# Designing a binder for a greasy groove with a charged rim

The target is a YdeI/OmpD-associated family protein from Pseudomonadota, and the sequence shown may be one domain of it. Its binding site poses a mixed chemical problem. Tyr41, Val45, Leu49, Cys50, Ile54 and Trp66 offer apolar or aromatic surface, which favors burial. Around them stand basic residues (Lys31, Arg32, Lys58, Arg73) and two acids (Glu46, Asp55), which need suitable partners. A binder must satisfy both.

Target sequence: PKLSFTNQEAWEAWLETHGEAVAGVWLRIAKRSAEQSTVSYAEAVESALCYGWIDGQKQAENEHYWLQQFTPRTAKSIWSKINTAKAE

Starting binder sequence: MEALITLKRGDNIIMIHADIDSPDDGGPFVKVVQYPADDPGATPSEYPPEFTAAVREIAKKSDSLEEFLRALKAFLKENGFSDEDNLSVKEFRR

Backbone model:
Amino acid sequence: PKLSFTNQEAWEAWLETHGEAVAGVWLRIAKRSAEQSTVSYAEAVESALCYGWIDGQKQAENEHYWLQQFTPRTAKSIWSKINTAKAE
Amino acid sequence: MEALITLKRGDNIIMIHADIDSPDDGGPFVKVVQYPADDPGATPSEYPPEFTAAVREIAKKSDSLEEFLRALKAFLKENGFSDEDNLSVKEFRR
Repeated sequence: PKLSFTNQEAWEAWLETHGEAVAGVWLRIAKRSAEQSTVSYAEAVESALCYGWIDGQKQAENEHYWLQQFTPRTAKSIWSKINTAKAE
Repeated sequence: MEALITLKRGDNIIMIHADIDSPDDGGPFVKVVQYPADDPGATPSEYPPEFTAAVREIAKKSDSLEEFLRALKAFLKENGFSDEDNLSVKEFRR
């Protein structure tokens, strides 16, 4: 399925609710030229890793959007809660 | 031991995704991409493969995330990155 989310929080909410029931999705990412914004690639990857998902293939869509595949890691992968930290 | 490391170089953000203790047979996972700092929605491009390979070798030799980051910072300095202060690290545990 193709999905789009306006921000990182919406994407995370979806992952929390559906992340154990779905085999993968294609996330629409808005370029700067797009009328509406979406979660960015970097934001999407960060949240995916928190929920045991990982980015996969990319696909062109049009001049305003592109598609990034996200899939759960293997069923035997260890789940984790993730703390973020910054190094100076 | 998994991290996303970002740094700014010129007008681009470089993002390094490393999993030092990946369970896969192929050793540590490393992927490096870049995208414009002023358009984080742009399709990211692959960073030169020689850079990615060097980072993967550092990961192979590292027994901890701390050791990996220390070696990575030294490698970045050797390659013309002048200020590791801009390096941002997000750590992930399994």

The structures and binding effects described here are all computed estimates, and only experiments could confirm them. Substituted residues belong to the binder; the residues they touch belong to the target. Each mutant is compared with the parent sequence, the best design so far.

## The loop beside Lys58 and Trp66

The first mutant carries Asp25→Trp and Thr43→Pro, both in loops. Asp25 has no steady target contact, while Thr43 packs against the target's Lys58 and Trp66. Introducing the pair is predicted to raise binding to the target, so both substitutions enter the parent sequence. Trp25 still touches nothing steadily, and Pro43 keeps both of Thr43's contacts. The neighboring binder residue Pro44 gains a backbone hydrogen bond to Lys58 but no longer packs on it. These contacts do not explain the gain.

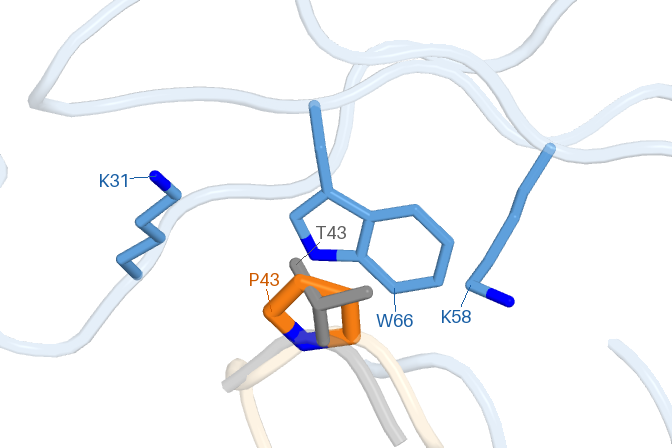
Thr43→Pro beside the target's Lys31, Lys58 and Trp66, with the old side chain in gray, the new one in orange and target residues in blue. These views use one predicted model apiece and draw its polar contacts as dashes; a bond that most other predictions lack is treated as absent in the text.

## The charged rim and the apolar center

The next mutant combines Asp38→Ile and Arg94→Leu. Asp38 forms a salt bridge and a backbone hydrogen bond with the target's Arg32; Arg94, in the tail, packs on Ile78 and Trp79. Predicted annotation for the pair: affinity-reducing. The parent sequence stands. Ile38 only grazes Arg32, and Leu94 finds no steady contact, although the binder's Asp19 gains a salt bridge with Arg73. One likely factor is that isoleucine has no charge to offer Arg32.

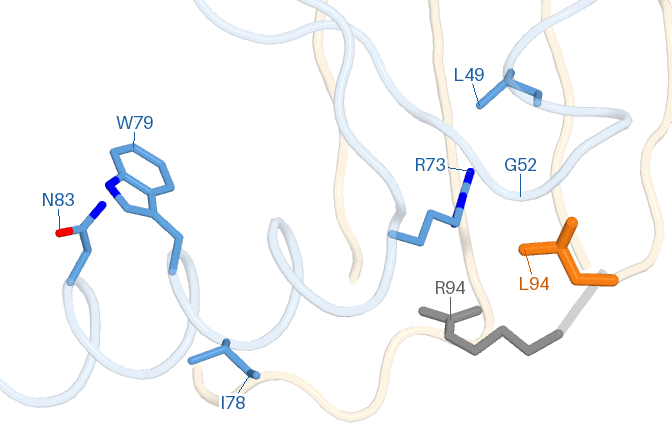
Arg94→Leu near the target's Leu49, Arg73, Ile78 and Trp79.

Four substitutions come together in the next mutant: Leu4→Asp, Asp39→Phe, Lys90→Leu and Phe92→Arg. Leu4 packs on the target's Val45, Glu46 and Leu49, and Phe92 on Glu46, Leu49 and Cys50. Asp39 packs on Arg32 and its side chain hydrogen-bonds to that residue's backbone; Lys90 packs on Glu46 and forms a salt bridge with it. Following these changes, predicted binding is greatly reduced, and none is kept. The model no longer places the four new residues dependably, so there are no new contacts to interpret. Charged side chains at positions 4 and 92 probably suit the apolar surface poorly.

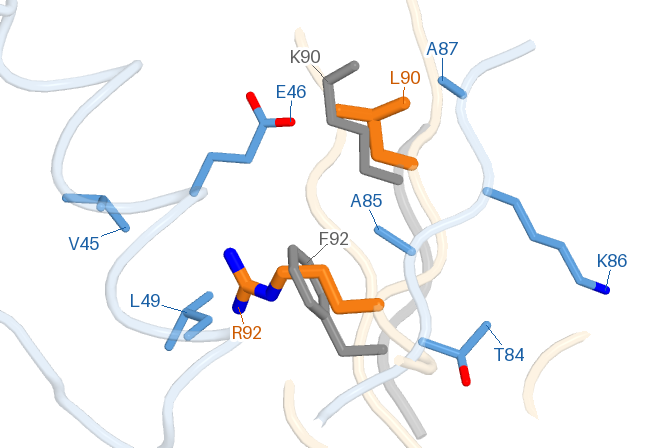
Phe92→Arg and Lys90→Leu, laid onto the earlier design's pose, near the target's Val45, Glu46 and Leu49.

Another mutant carries Lys31→Tyr, Glu91→Arg, Arg93→Tyr and Arg94→Thr. Lys31 has a salt bridge with the target's Asp55. Glu91 lightly touches Thr84 and Ala85, Arg93 lightly touches Trp79 and Ile82, and Arg94 packs on Ile78 and Trp79. The computed call on the set: worse, so the parent sequence is unchanged. Tyr31 makes only slight contact with Tyr41, Asp55 and Lys58; Arg91 and Tyr93 have no steady contact, and Thr94 just reaches Asn83. A neutral tyrosine cannot replace lysine's salt bridge with Asp55, which may contribute.

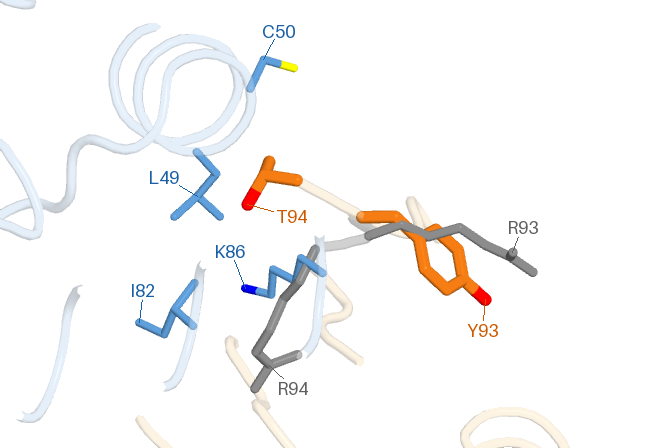
Arg94→Thr and Arg93→Tyr, with the old binder laid onto the new pose, near the target's Leu49, Cys50, Ile82 and Lys86.

In the first strand, a mutant pairs Glu2→Arg with Leu4→Phe. Glu2 forms a salt bridge with the target's Arg73 and packs on Trp79; Leu4 covers Val45, Glu46 and Leu49. Within the binding region, this pair is predicted to disfavor binding strongly, and it is dropped. The pose shifts. Arg2 hydrogen-bonds through its side chain to the backbone of Leu49 but sits close to Arg73, while Phe4 keeps Val45 and Leu49 and loses Glu46. Placing positive charge beside Arg73 is a likely penalty, even though the binder's Asp19 now forms a salt bridge there.

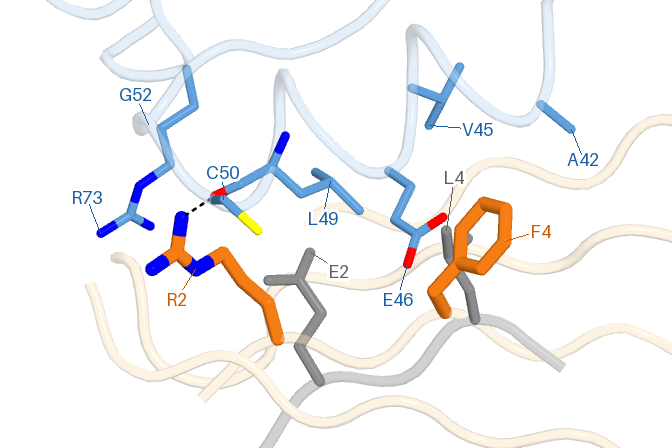
Glu2→Arg and Leu4→Phe near the target's Val45, Glu46, Leu49 and Arg73.

The next mutant joins Tyr35→Trp, Asp38→Glu, Val89→Ala and Phe92→Leu. Tyr35 packs on the target's Ala42, Asp38 has its salt bridge and backbone hydrogen bond with Arg32, Val89 lightly touches Lys86, and Phe92 spans Glu46, Leu49 and Cys50. The predicted effect on binding is strongly negative, and the parent sequence is retained. Trp35 adds Tyr41 to its contacts and Glu38 keeps the salt bridge, but Ala89 loses its touch and Leu92 packs only on Leu49. The narrower coverage by leucine, which lacks an aromatic ring, is a plausible contributor.

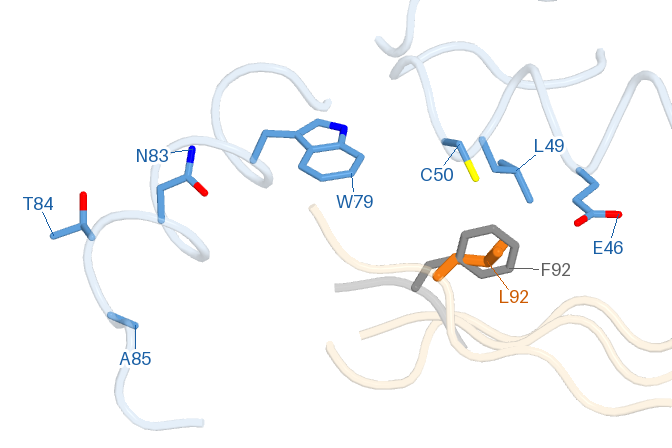
Phe92→Leu near the target's Glu46, Leu49 and Cys50.

## Polar partners, the loop and the tail

Asp39→Glu and Lys90→Gln form the next mutant. Asp39 packs on the target's Arg32 and hydrogen-bonds to its backbone; Lys90 packs on Glu46 and forms a salt bridge with it. Introducing these substitutions is predicted to leave binding about the same, and they are not carried forward. Glu39 reproduces both of aspartate's contacts. Gln90 still packs on Glu46 and exchanges the salt bridge for a hydrogen bond. Similar polarity probably accounts for the tolerance.

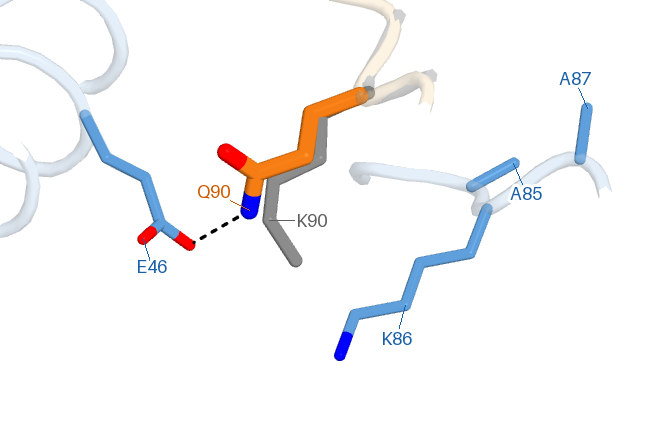
Lys90→Gln near the target's Glu46, Ala85, Lys86 and Ala87.

A further mutant has Pro43→Ile and Arg94→Phe. Pro43 packs on the target's Lys58 and Trp66, and Arg94 on Ile78 and Trp79. Predicted annotation: affinity-reducing, so neither is adopted. Ile43 keeps only Trp66, while Phe94 packs on Leu49 and Ile78. The binder's Asp19 and Asp39 even gain salt bridges with Arg73 and Arg32. The contacts do not explain the loss.

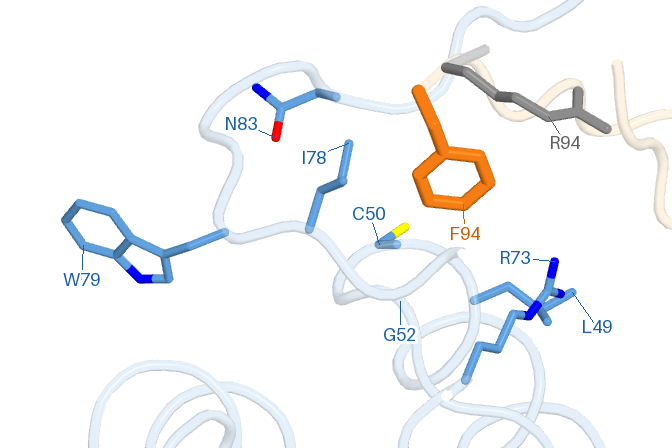
Arg94→Phe near the target's Leu49, Arg73, Ile78 and Trp79.

Glu2→Asn, Pro43→Ala, Asn86→Ser and Arg93→Lys are then tried together. Glu2 pairs with the target's Arg73 and packs on Trp79, Pro43 packs on Lys58 and Trp66, Asn86 has no steady contact, and Arg93 lightly touches Trp79 and Ile82. Following the four substitutions, predicted binding is reduced, and the parent sequence remains. The pose shifts. Asn2 merely grazes Arg73, Ala43 retains both of proline's contacts, and Ser86 and Lys93 make no steady ones. Neutral asparagine cannot form the salt bridge to Arg73, a probable part of the cost.

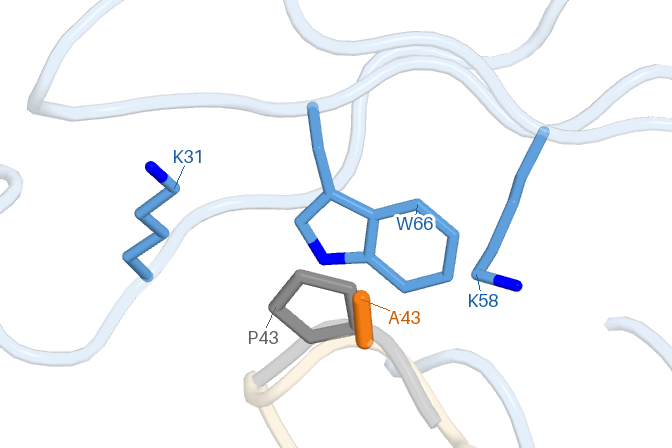
Pro43→Ala near the target's Lys31, Lys58 and Trp66.

## The second strand and its neighbors

This mutant contains Met15→Arg, Asp19→Asn, Phe29→Leu and Gly41→Pro. Met15 packs on the target's Tyr41, Ala42 and Val45. Asp19 lightly touches Arg73 and Trp79, Phe29 lightly touches Ile54, and Gly41 makes a backbone hydrogen bond to Trp66. The predicted call: much worse, with nothing carried forward. The model gives no reliable position for the new residues. A charged arginine in place of methionine probably fits poorly against this largely apolar patch.

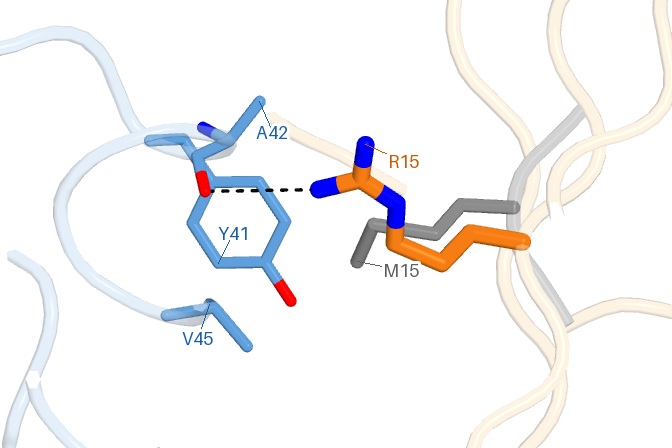
Met15→Arg near the target's Tyr41, Ala42 and Val45.

Next come Asp39→Ser, Pro43→Leu, Val89→Tyr and Glu91→Tyr. Asp39 packs on the target's Arg32 and bonds to its backbone, Pro43 packs on Lys58 and Trp66, Val89 grazes Lys86, and Glu91 grazes Thr84 and Ala85. Within the binding region, the set is predicted to disfavor binding and is set aside. Ser39 only skims Arg32 and Leu43 keeps proline's contacts, while Tyr89 and Tyr91 lightly touch Ala85 and Asn83. The binder's Phe92 also loses Glu46. Serine's lack of negative charge beside Arg32 may be one cause.

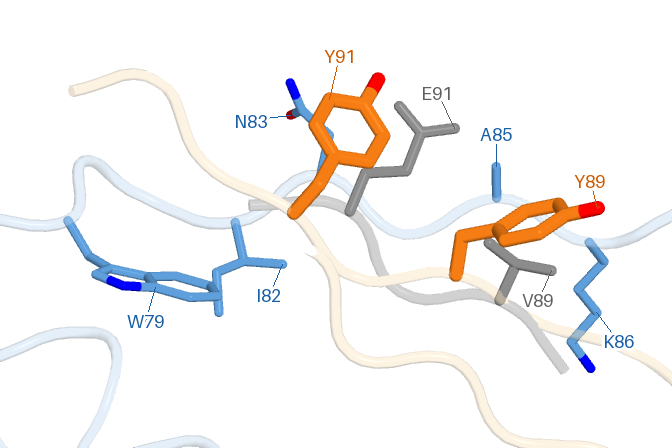
Glu91→Tyr and Val89→Tyr near the target's Ile82, Asn83, Ala85 and Lys86.

Glu91→Gln and Arg94→Lys follow. Glu91 has its light contacts with the target's Thr84 and Ala85; Arg94 packs on Ile78 and Trp79. The predicted effect on binding is negative, and the parent sequence is kept. Gln91 has no steady contact, and Lys94 only grazes Thr84 and Ala85. The contacts are weaker, but they do not settle which change matters.

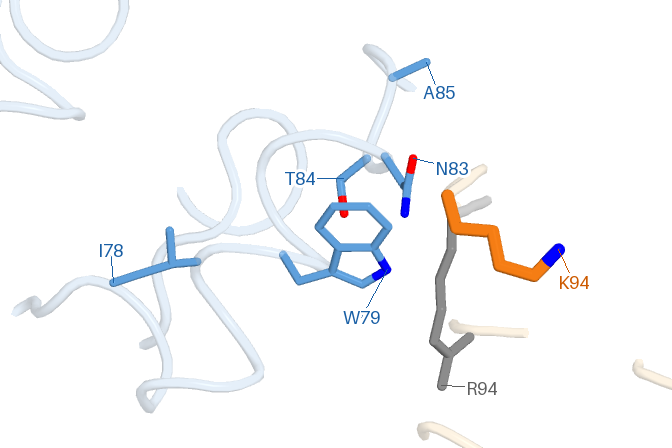
Arg94→Lys near the target's Ile78, Trp79, Thr84 and Ala85.

The following mutant pairs Asp19→Trp with Ala42→Leu. Asp19 lightly touches the target's Arg73 and Trp79, and Ala42 lightly touches Trp66. Introducing both is predicted to lower binding, so neither is retained. Trp19 packs on Arg73, and Leu42 touches Trp66 no more firmly than alanine did. Elsewhere, the binder's Asp38 loses its salt bridge with Arg32. Losing aspartate's negative charge near Arg73 may also count against the pair.

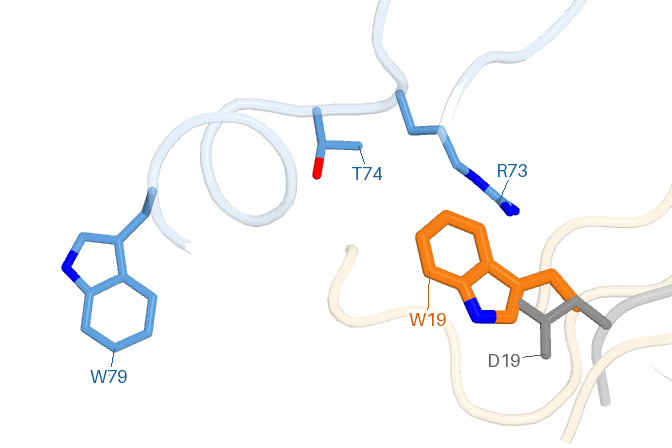
Asp19→Trp near the target's Arg73, Thr74 and Trp79.

## The turn at position 41 and the aromatic positions

Gly41→Trp is combined with Arg93→Asp. Gly41 makes a backbone hydrogen bond to the target's Trp66, and Arg93 lightly touches Trp79 and Ile82. Predicted annotation: affinity-reducing; the parent sequence stays. Trp41 keeps the backbone bond, packs on Ile29 and Ser40, and hydrogen-bonds through its side chain to the backbone of Thr38. Asp93 has no steady contact. The additional contacts at position 41 leave the loss unexplained.

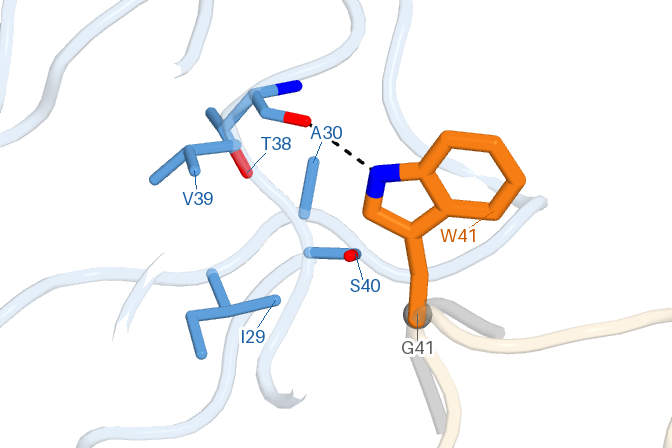
Gly41→Trp near the target's Ile29, Thr38 and Ser40.

Tyr35→Val and Phe92→Leu make up another mutant. Tyr35 packs on the target's Ala42; Phe92 covers Glu46, Leu49 and Cys50. Following these substitutions, predicted binding is greatly reduced, and both are rejected. The pose shifts, Val35 only grazes Tyr41, and Leu92 holds just Leu49. The binder's Leu4 also loses Val45. Replacing two aromatic side chains with smaller aliphatic ones probably leaves the apolar surface less well covered.

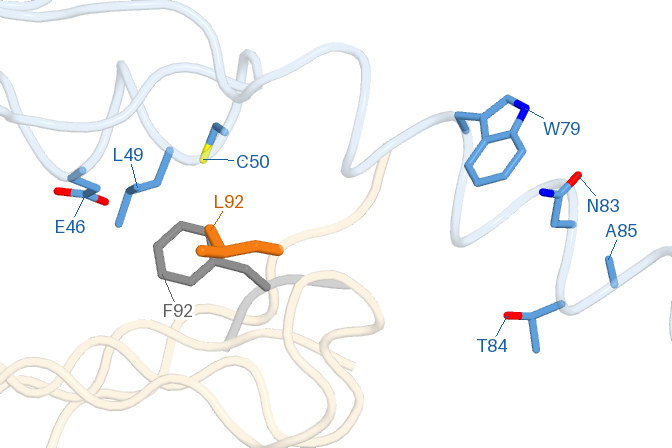
Phe92→Leu, here paired with Tyr35→Val, near the target's Glu46, Leu49 and Cys50.

The next mutant brings together Met15→Leu, Phe29→Tyr, Asp38→Glu and Gly41→His. Met15 packs on the target's Tyr41, Ala42 and Val45, Phe29 grazes Ile54, Asp38 bonds to Arg32 by salt bridge and backbone, and Gly41 has its backbone bond to Trp66. The computed call: better, and all four join the parent sequence. Leu15 packs only on Tyr41 and Glu38 just grazes Arg32, but Tyr29 now packs on Ile54. His41 keeps the backbone bond, packs on Ser40 and hydrogen-bonds through its side chain to the backbone of Thr38. The binder's Asp19 also gains a salt bridge with Arg73. Histidine's polar ring may help at position 41, though the four effects cannot be separated.

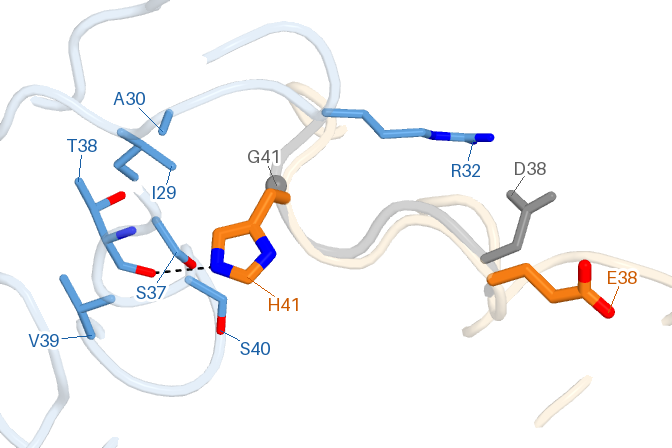
Gly41→His and Asp38→Glu near the target's Arg32, Thr38 and Ser40.

## The complete interface

That last mutant is the overall best, predicted to bind far better than the starting design. It carries Asp25→Trp, Thr43→Pro, Met15→Leu, Phe29→Tyr, Asp38→Glu and Gly41→His.

Final binder sequence: MEALITLKRGDNIILIHADIDSPDWGGPYVKVVQYPAEDPHAPPSEYPPEFTAAVREIAKKSDSLEEFLRALKAFLKENGFSDEDNLSVKEFRR

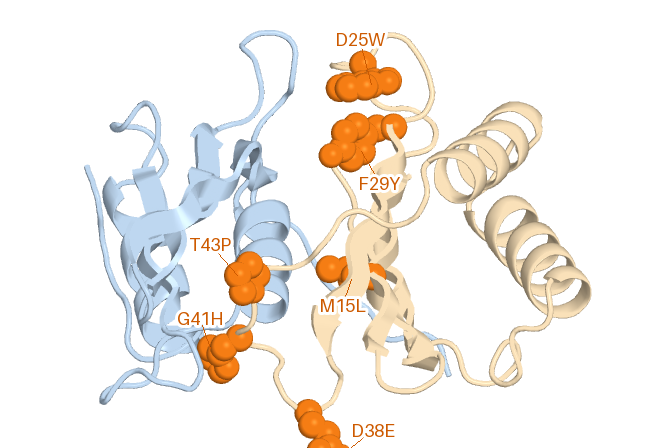
The whole final complex, with the target in pale blue, the binder in pale orange and the side chains that differ from the start shown as orange spheres.

## What this target wants from a binder

The predictions favor an apolar center. Leu4 and Phe92 cover the target's Val45, Leu49 and Cys50, and every mutant altering either one is predicted to be far worse, though always alongside other changes. Tyr35 shows the same pattern: neither tryptophan nor valine appears in a successful mutant. Position 15 accepts leucine within the best design, whereas arginine appears only in a much poorer one.

Around that center, charge should complement charge. The predictions favor acids at positions 2 and 19 near Arg73, an acid at position 39 near Arg32, and Lys31 opposite Asp55. Glutamate at 39 and glutamine at 90 are tolerated together, so the contact with Glu46 may need polarity more than a full charge. Position 38 is less clear: glutamate occurs in both a much poorer mutant and the best one.

In the loops, Pro43 is the favored choice beside Trp66; isoleucine, alanine and leucine there all occur in weaker mutants, even where contacts persist. Histidine at 41 accompanies a gain, while tryptophan and proline accompany losses. No replacement tried for Glu91 or Arg94 belongs to an improved mutant, but none was tested alone.

The main things to avoid are charge against the apolar center, positive charge beside Arg73, and the assumption that more contacts mean stronger predicted binding.